Q: The target is an EthD family reductase from bacteria, with this sequence: MIRVLTLYPSKEGSKFNFDYYINKHMKLVRDRLGDSLLKDEVDQGLGTIEPGTPAPFQVVCHMWFNSMDEMRESMGTHGPELVADIPNYTDIVPVSQVSEISVS

The binder is a nanobody that starts as: EVQLVESGGGLVQPGGSLRLSCAASGFTFDWFYGIGWVRRAPGKGEELVAYILPTFGFTWYADSVKGRFTISADISKNTAYLQMNSLRVEDTAVYYCARARIVGPDELGLDYWGQGTLVTVSS

Folding the sequences together gives this model.
């Protein structure tokens, strides 16, 4: 089982419309990826372990797929449209990480 | 730092071929970044010729070059290529590669540019 993280770095002066992200963008993601997307979760950063320290990432999206091949096929088909929606909610260029889930 | 270095320009006769290379450093190809090729002819504006998002396998071509030019990438070499076939005099320009990302449904943002490579098509 594969997890894909999309991480939105905290940046001074950046904009992030969380309402659009949750209600429009993530709806689009689910509609396009369909059954290939097993689960999604979205986090808002609260900080680090050290009190009073701002979170390095203000928003983190988690997506679960059965396999690397299924993720690549689904994102290869729908990815450009999903990426094109990013400017509608943020001027941040996110970072991604693909991981294999070893313990759950 | 992000750097882009073009190579492969030169003088060629009409109907000939050239292959341009764009070696990238300071970033890797992912979902959010790819490479675009823009050309500037003397006394004319910029024209986006082609772009590629290598991790999606997505390519786009301007109508002026469709069927004659092919954009590709080697992700392991962090390099994009523009194969230019059936070249015409009107393809004469300085060709620039730039780091690209999609900024809207029909809009491409270009933020880091190479120095350019001259392509001259003449008999």
């Amino acid at each position: 089982m594969i997890r894909v993280l999309t991480l939105y770095p905290s940046k001074e002066g950046s904009k992030f419309n969380f309402d659009y992200y949750i209600n429009k963008h993530m709806k689009l993601v689910r509609d396009r990826l369909g059954d290939s997307l097993l689960k999604d979760e979205v986090d808002q950063g609260l900080g680090t372990i050290e009190p009073g320290t701002p979170a390095p990432f203000q928003v983190v999206c988690h997506m679960w797929f059965n396999s690397m091949d299924e993720m690549r096929e689904s994102m290869g088909t729908h990815g450009p449209e999903l990426v094109a929606d990013i400017p509608n909610y943020t001027d941040i260029v996110p970072v991604s990480q693909v991981s294999e889930i070893s313990v759950s | 730092e992000v750097q882009l270095v073009e190579s492969g320009g030169g003088l060629v006769q009409p109907g000939g071929s050239l292959r341009l290379s764009c070696a990238a450093s300071g970033f890797t190809f992912d979902w959010f970044y790819g490479i675009g090729w823009v050309r500037r002819a003397p006394g004319k504006g910029e024209e986006l010729v082609a772009y590629i998002l290598p991790t999606f396998g997505f390519t786009w071509y301007a109508d002026s070059v469709k069927g004659r030019f092919t954009i590709s990438a080697d992700i392991s070499k962090n390099t994009a290529y523009l194969q230019m076939n059936s070249l015409r005099v009107e393809d004469t320009a300085v060709y620039y590669c730039a780091r690209a990302r999609i900024v809207g449904p029909d809009e491409l943002g270009l933020d880091y540019w190479g120095q350019g490579t001259l392509v001259t098509v003449s008999s």

A: Every effect described here rests on how a model rates the interface it predicts, so structures and outcomes alike are computed, not measured.

Q: Numbering each chain sequentially, what happens when the binder's CDR1 changes from tryptophan 31 to phenylalanine?

A: The substitution is predicted to be harmless, and the starting design remains the running best. Trp31 lies against the target's Val4, Met63 and Met75. Phe31 keeps Val4 but trades the others for Met71, Ser96 and Val98, while the binder's Phe32 shifts from target Val93 to Ser96. The new contacts may offset the lost ones.

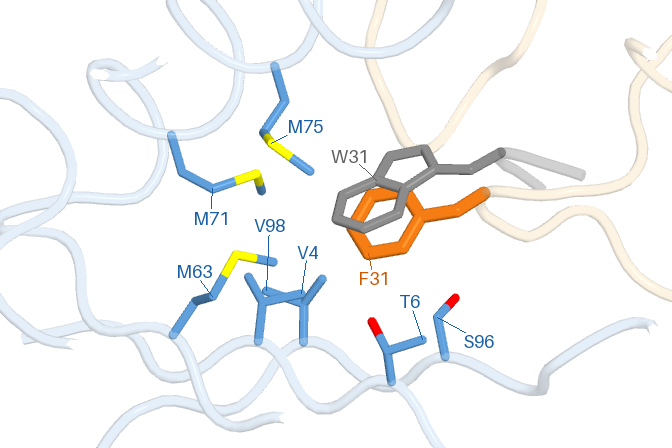
Tryptophan 31 (gray) to phenylalanine (orange), with target residues in blue, including Val4, Met63, Met71 and Met75. Each close-up shows one of several predicted models, with close polar atoms joined by dashes; the text follows the consensus of the predictions, so the two can differ.

Q: What about arginine 101 to lysine, in CDR3?

A: It underperforms in silico and is dropped. Arg101 rests on Val93 in a target loop, whereas the lysine variant cannot be placed reliably. Both side chains are positive, so arginine's reach or flat end group may matter beyond its charge.

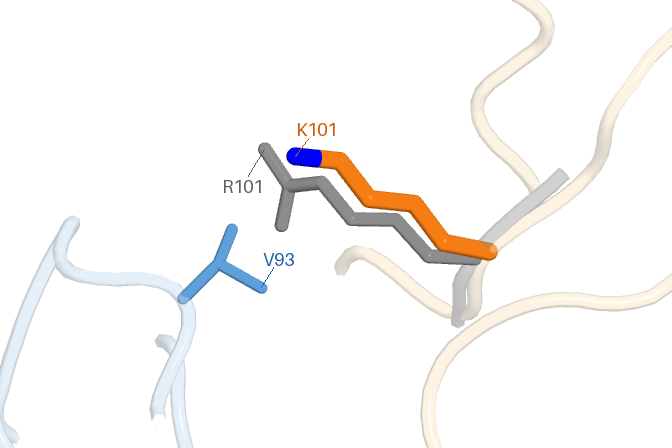
Arginine 101 to lysine, beside target Val93.

Q: And tryptophan 31 to phenylalanine together with phenylalanine 32 to tyrosine?

A: Predicted binding is about unchanged, so neither is kept. Phe31 meets the target's Ser96 and Val98 in place of tryptophan's partners. Tyr32 retains the old ring's contacts with target Val83, Ile86, Val93 and Pro94, adds Val95, and hydrogen-bonds to Ser96. These rearrangements bring no net gain.

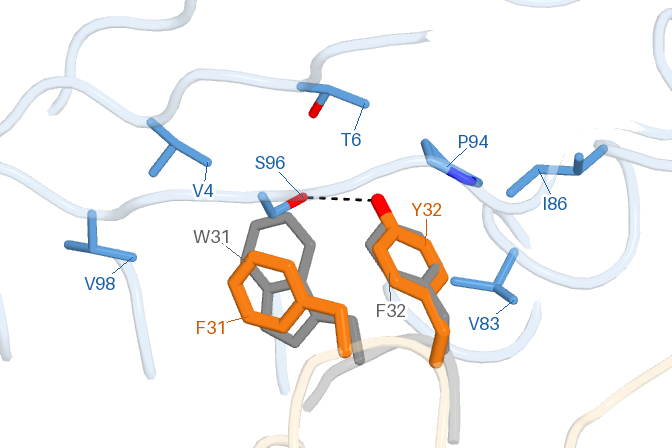
Tryptophan 31 to phenylalanine and phenylalanine 32 to tyrosine, near target Val83, Ile86, Pro94, Ser96 and Val98.

Q: How does phenylalanine 32 to tyrosine fare with phenylalanine 58 to methionine, in CDR2?

A: This pair is predicted to bind better and becomes the running best. Tyr32 still spans the target's helical Val83 and Ile86 and its loop residues Val93 and Pro94, and adds a hydrogen bond to Ser96 on a strand. Met58 covers target Pro80, as Phe58 did, and the binder's Trp31 exchanges target Met63 for Ser96. The hydrogen bond is a plausible contributor, but this round cannot separate the substitutions.

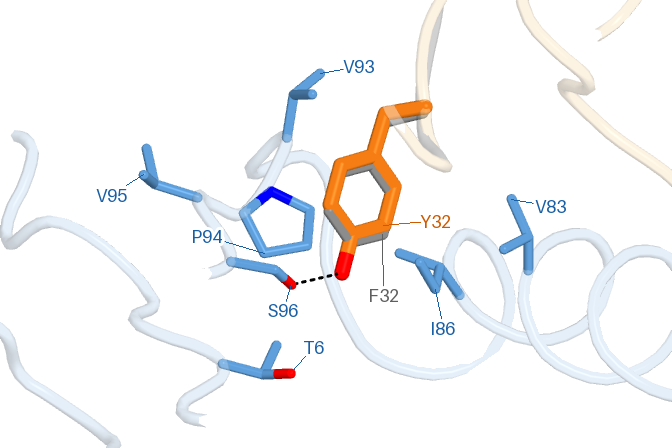
Phenylalanine 32 to tyrosine, among target Val83, Ile86, Val93, Pro94 and Ser96.

Q: From there, what comes of tryptophan 31 to phenylalanine with tyrosine 32 to phenylalanine?

A: The combination is predicted to be harmful and is set aside. Phe31 holds the target's Val4, Met75 and Ser96 and adds Val98. Phe32 swaps target Val93 for Val95 and still touches Ser96, but has no hydroxyl to bond with it. That loss, the smaller ring at 31, or both could be responsible.

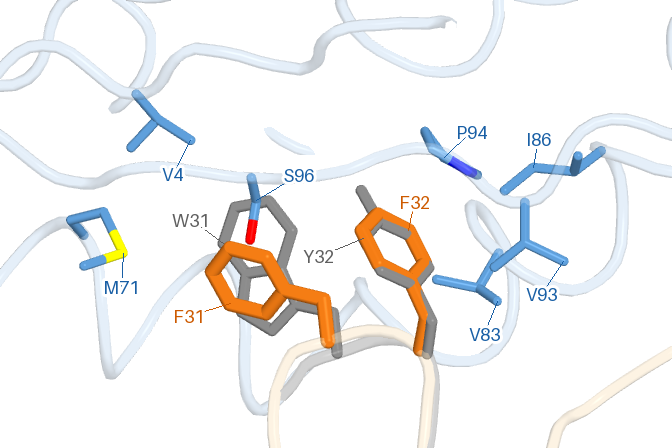
Tryptophan 31 to phenylalanine and tyrosine 32 to phenylalanine, near target Val4, Val83, Val93 and Ser96.

Q: What about phenylalanine 56 to isoleucine plus isoleucine 102 to serine?

A: They are predicted to destabilize the complex severely, so the running best stands. Phe56, in CDR2, lies across the target's helical Met75, Gly79, Pro80 and Val83, and Ile102, in CDR3, meets Pro80 and Ala84. The variant has no trustworthy modelled position. Giving up a flat ring and a nonpolar side chain probably leaves this surface poorly covered, though the blame cannot be divided.

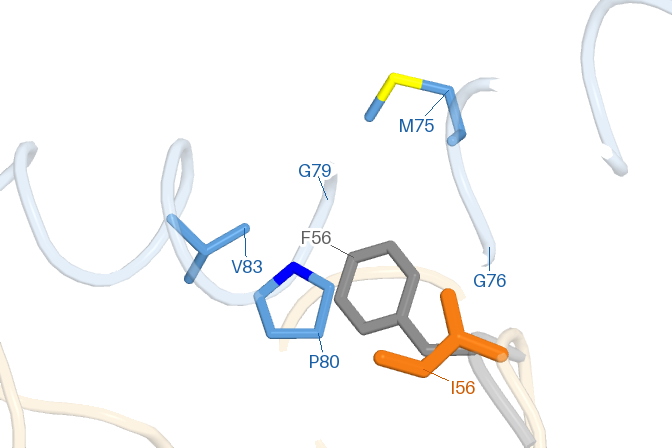
Phenylalanine 56 to isoleucine, laid onto the earlier design's pose, with target Met75, Gly79, Pro80 and Val83.

Q: What does tyrosine 32 to tryptophan do?

A: The variant is predicted to bind worse, and Tyr32 stays. Trp32 keeps the same nonpolar partners and reaches target Thr6, but its hydrogen bond goes to the backbone of Pro94 instead of to Ser96. The binder's Trp31 also moves from target Ser96 to Met63. The bulkier ring may disturb how these neighbors share the site.

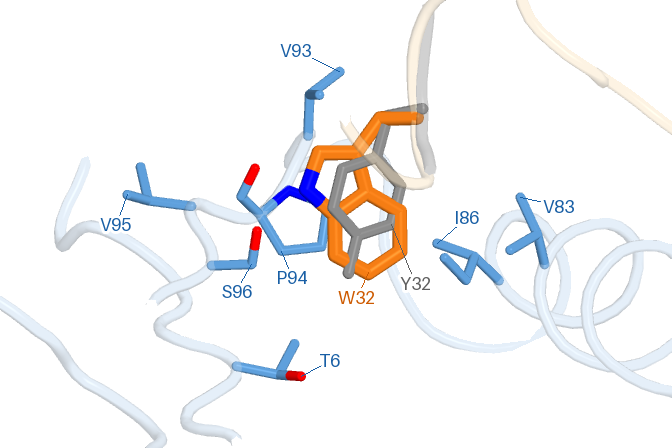
Tyrosine 32 to tryptophan, with target Thr6, Val83, Ile86, Pro94 and Ser96.

Q: And leucine 53 to phenylalanine, in CDR2?

A: It outperforms the running best in silico and takes its place. Neither side chain makes consistent contact with the target, so the contacts do not explain the gain. The ring might help support the binder's own loops.

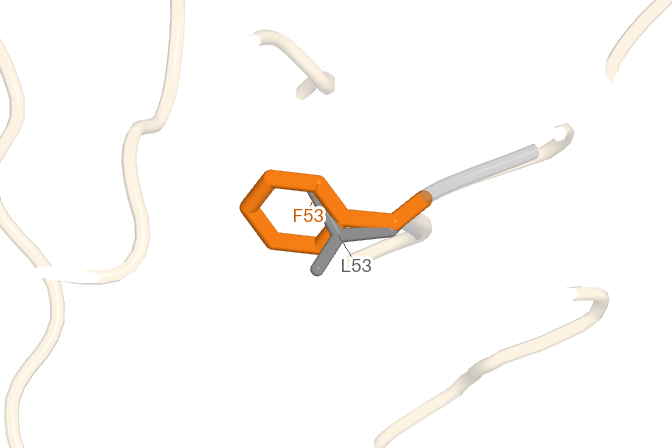
Leucine 53 to phenylalanine, with no target residue close enough to be drawn.

Q: How about tryptophan 31 to tyrosine with tyrosine 33 to methionine?

A: Together they are predicted to be very harmful, and both are discarded. In the running best, Trp31 sits against the target's Val4, Met75 and Ser96, and Tyr33, also in CDR1, against Val93. Where the replacements settle is uncertain. A hydroxyl in mostly nonpolar surroundings at 31 or the missing ring at 33 could each contribute.

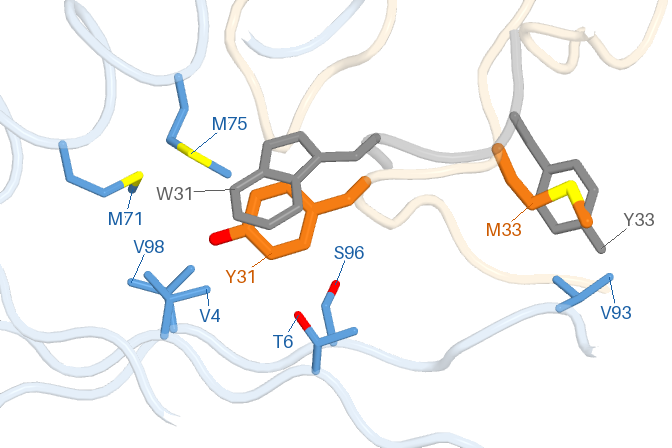
Tryptophan 31 to tyrosine and tyrosine 33 to methionine, near target Val4, Met75, Val93 and Ser96.

Q: What is the effect of tyrosine 32 to arginine?

A: Predicted binding is far worse, so it is rejected. Tyr32 fits among the target's Val83, Ile86, Val93 and Pro94 while bonding to Ser96, and no dependable arrangement emerges with arginine. Burying a charge among those hydrophobic residues is likely to be costly.

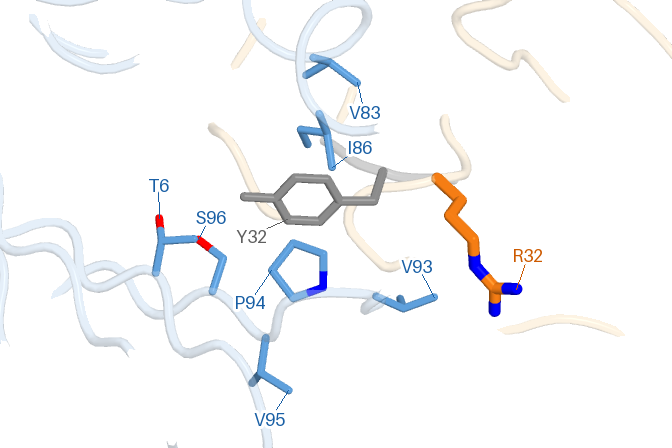
Tyrosine 32 to arginine, among target Val83, Ile86, Val93, Pro94 and Ser96.

Q: And tryptophan 31 to methionine?

A: This underperforms badly in silico and is not kept. The variant's placement is too uncertain to say whether contact with target Val4, Met75 and Ser96 survives. Methionine is hydrophobic, but its thin, flexible chain probably cannot stand in for a broad, rigid ring.

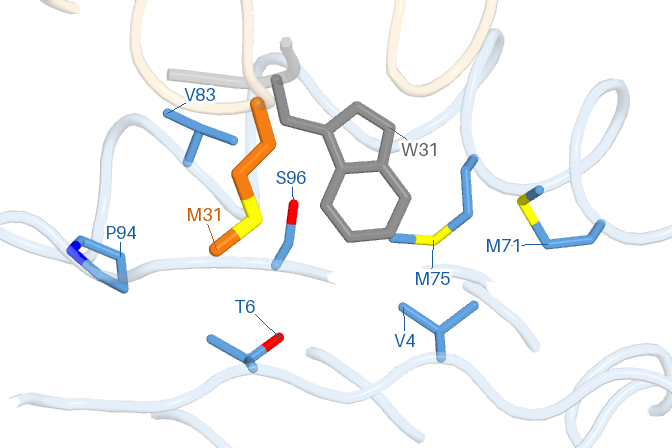
Tryptophan 31 to methionine, with target Val4, Thr6, Met71, Met75 and Ser96.

Q: What does tryptophan 31 to phenylalanine do alone on this running best?

A: Here it is predicted to destabilize the complex, so Trp31 stays. Phe31 keeps the target's Met75 and Ser96 but loses Val4, suggesting that the smaller ring falls short of that strand residue. The same substitution is neutral in the starting design, so its effect appears to depend on the rest of the binder.

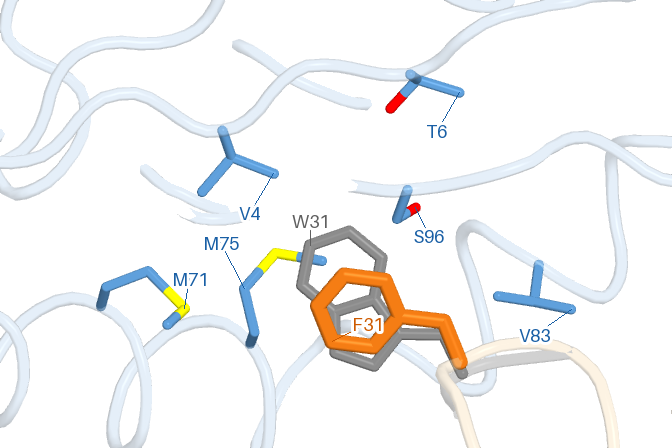
Tryptophan 31 to phenylalanine, with target Val4, Met75 and Ser96.

Q: And if tryptophan 31 to phenylalanine is again paired with tyrosine 32 to phenylalanine, now with Phe53 present?

A: That variant is predicted to bind far worse and is dropped. Phe31 keeps tryptophan's partners and adds target Met71 and Val98, while Phe32 trades Val93 for Val95 and touches Ser96 without a hydrogen bond. The loss is larger than with Phe31 alone, which suggests that the hydroxyl of Tyr32 matters in this setting. Touching more residues does not ensure a better predicted fit.

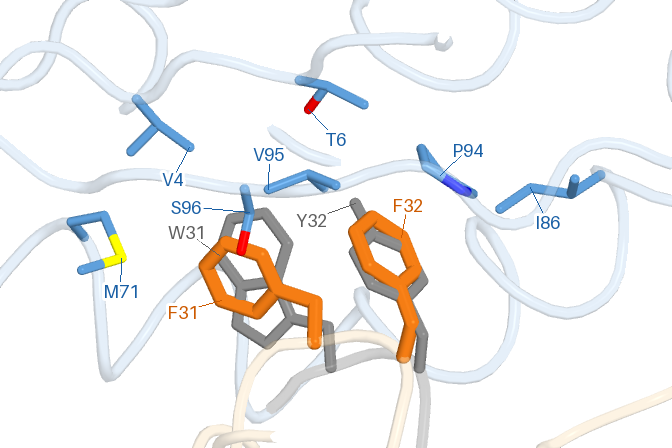
Tryptophan 31 to phenylalanine and tyrosine 32 to phenylalanine, near target Val4, Met71, Val95 and Ser96.

Q: What about tyrosine 33 to phenylalanine with valine 103 to isoleucine?

A: The pair is predicted to be harmless but no improvement, leaving the running best as it is. Phe33 leans on target Val93 just as Tyr33 does, so that hydroxyl seems dispensable. Position 103, in CDR3, only grazes the target's Ala84 and Pro87 with either side chain. The binder's Trp31 picks up target Met63, with no evident benefit.

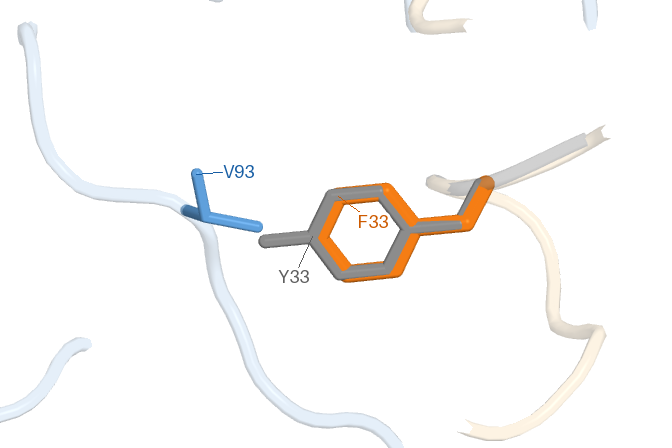
Tyrosine 33 to phenylalanine, beside target Val93.

Q: How does tryptophan 31 to isoleucine fare?

A: It is predicted to be highly harmful and is discarded. Tryptophan's fit against target Val4, Met75 and Ser96 gives way to an uncertain arrangement. A short, branched side chain presumably cannot bridge the strands and helix there.

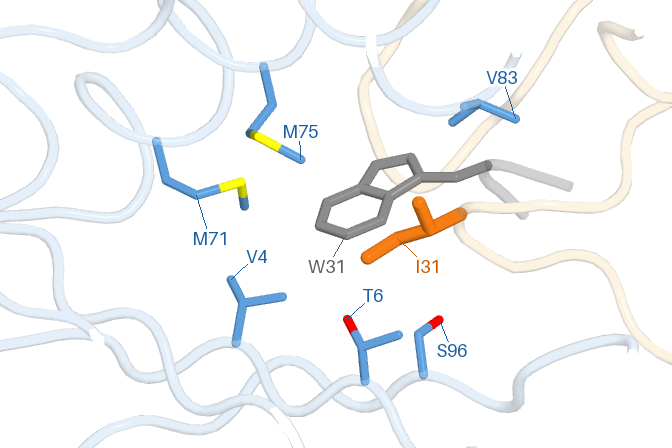
Tryptophan 31 to isoleucine, near target Val4, Met71, Met75 and Ser96.

Q: And tryptophan 31 to leucine?

A: Leucine also underperforms by a wide margin in silico, and Trp31 is retained. No reliable contacts can be assigned in place of those with target Val4, Met75 and Ser96. Taken with methionine and isoleucine, this suggests that hydrophobicity alone is not enough at 31.

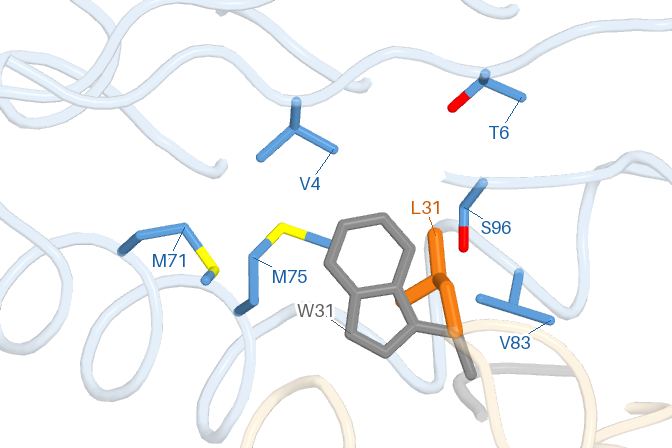
Tryptophan 31 to leucine, near target Val4, Met71, Met75 and Ser96.

Q: What happens with phenylalanine 56 to glutamine?

A: The substitution is predicted to destabilize the complex greatly, so Phe56 stays. Its ring covers target Met75, Gly79, Pro80 and Val83, where glycine's lack of a side chain lets a flat group approach the helix. The glutamine variant cannot be positioned with confidence, and its polar amide is probably a poor match for that patch.

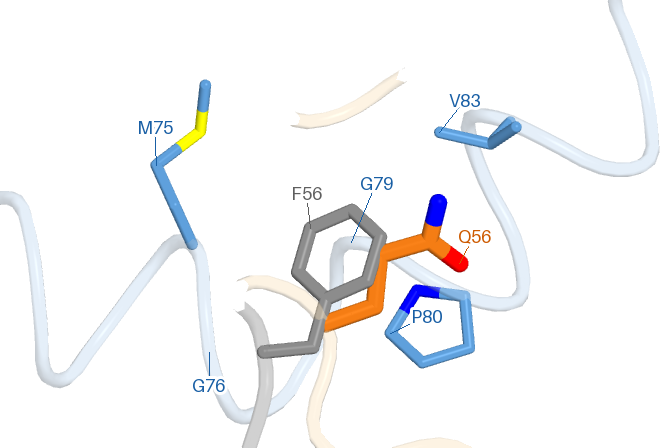
Phenylalanine 56 to glutamine, with target Met75, Gly76, Gly79, Pro80 and Val83.

Q: What about glycine 57 to aspartate, next door in CDR2?

A: It is predicted to be helpful and joins the running best. Neither residue touches the target consistently, so direct contacts offer no explanation. Aspartate allows less backbone freedom than glycine and might steady the loop between the binder's Phe56 and Met58, but that is conjecture.

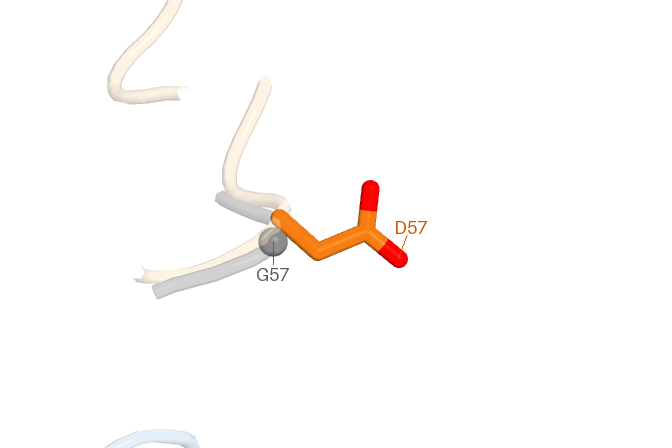
Glycine 57 to aspartate, with no target residue near enough to be shown.

Q: And isoleucine 102 to tyrosine?

A: This variant is predicted to bind much worse, and Ile102 is kept. Tyr102 meets the same target residues, Pro80 and Ala84, and the binder's Tyr32 gains packing against target Ser96, so the contacts do not account for the loss. A long ring with a polar tip may suit this spot less well than a compact aliphatic group.

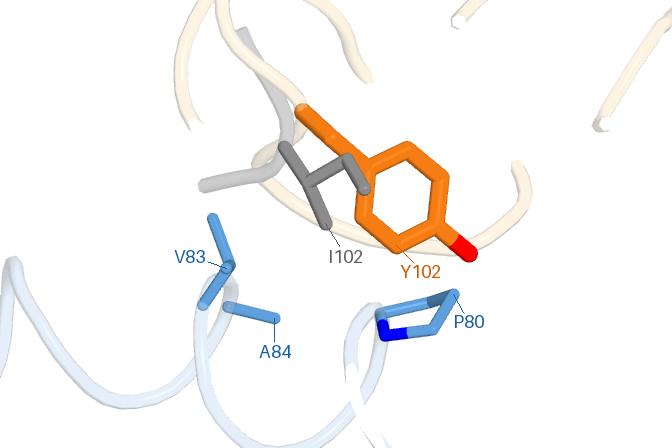
Isoleucine 102 to tyrosine, with target Pro80, Val83 and Ala84.

Q: Which design ranks highest overall?

A: The one carrying phenylalanine 32 to tyrosine, leucine 53 to phenylalanine, glycine 57 to aspartate and phenylalanine 58 to methionine. It is predicted to bind far better than the start, and its interface is modelled with confidence. Its sequence is: EVQLVESGGGLVQPGGSLRLSCAASGFTFDWYYGIGWVRRAPGKGEELVAYIFPTFDMTWYADSVKGRFTISADISKNTAYLQMNSLRVEDTAVYYCARARIVGPDELGLDYWGQGTLVTVSS

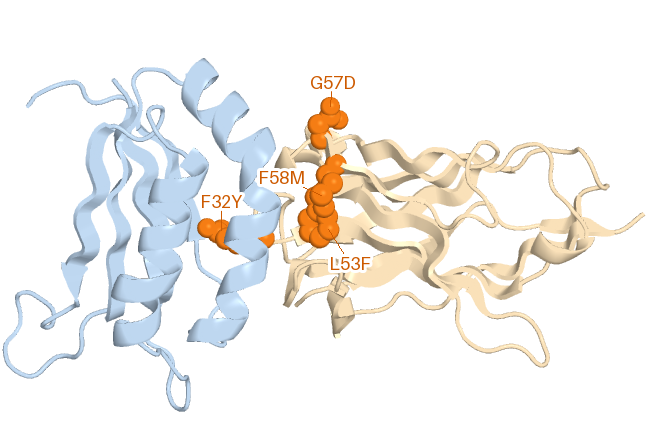
The whole final complex, with the target pale blue, the binder pale orange and the side chains that differ from the start as orange spheres.

Q: What does this target want from a binder?

A: The predictions favor aromatic and nonpolar side chains fitted to a mostly hydrophobic surface. In CDR1, they favor Trp31 against the target's Val4, Met75 and Ser96, and Tyr32 among Val83, Ile86, Val93, Pro94 and Val95, with a hydrogen bond to Ser96. Target Val93 is met by the binder's Arg101 and by a ring at 33, where tyrosine or phenylalanine seems to serve. Around the target's helical Pro80, the favored binder residues are the flat Phe56, the compact Ile102 and Met58, whose own contribution is not isolated. Phe53 and Asp57 are favored too, apparently for indirect reasons.

The predictions argue against aliphatic side chains at binder position 31, arginine or tryptophan at 32, glutamine at 56, lysine at 101 and tyrosine at 102. Even phenylalanine at 31, tolerated in the starting design, is disfavored once the rest of the binder has improved.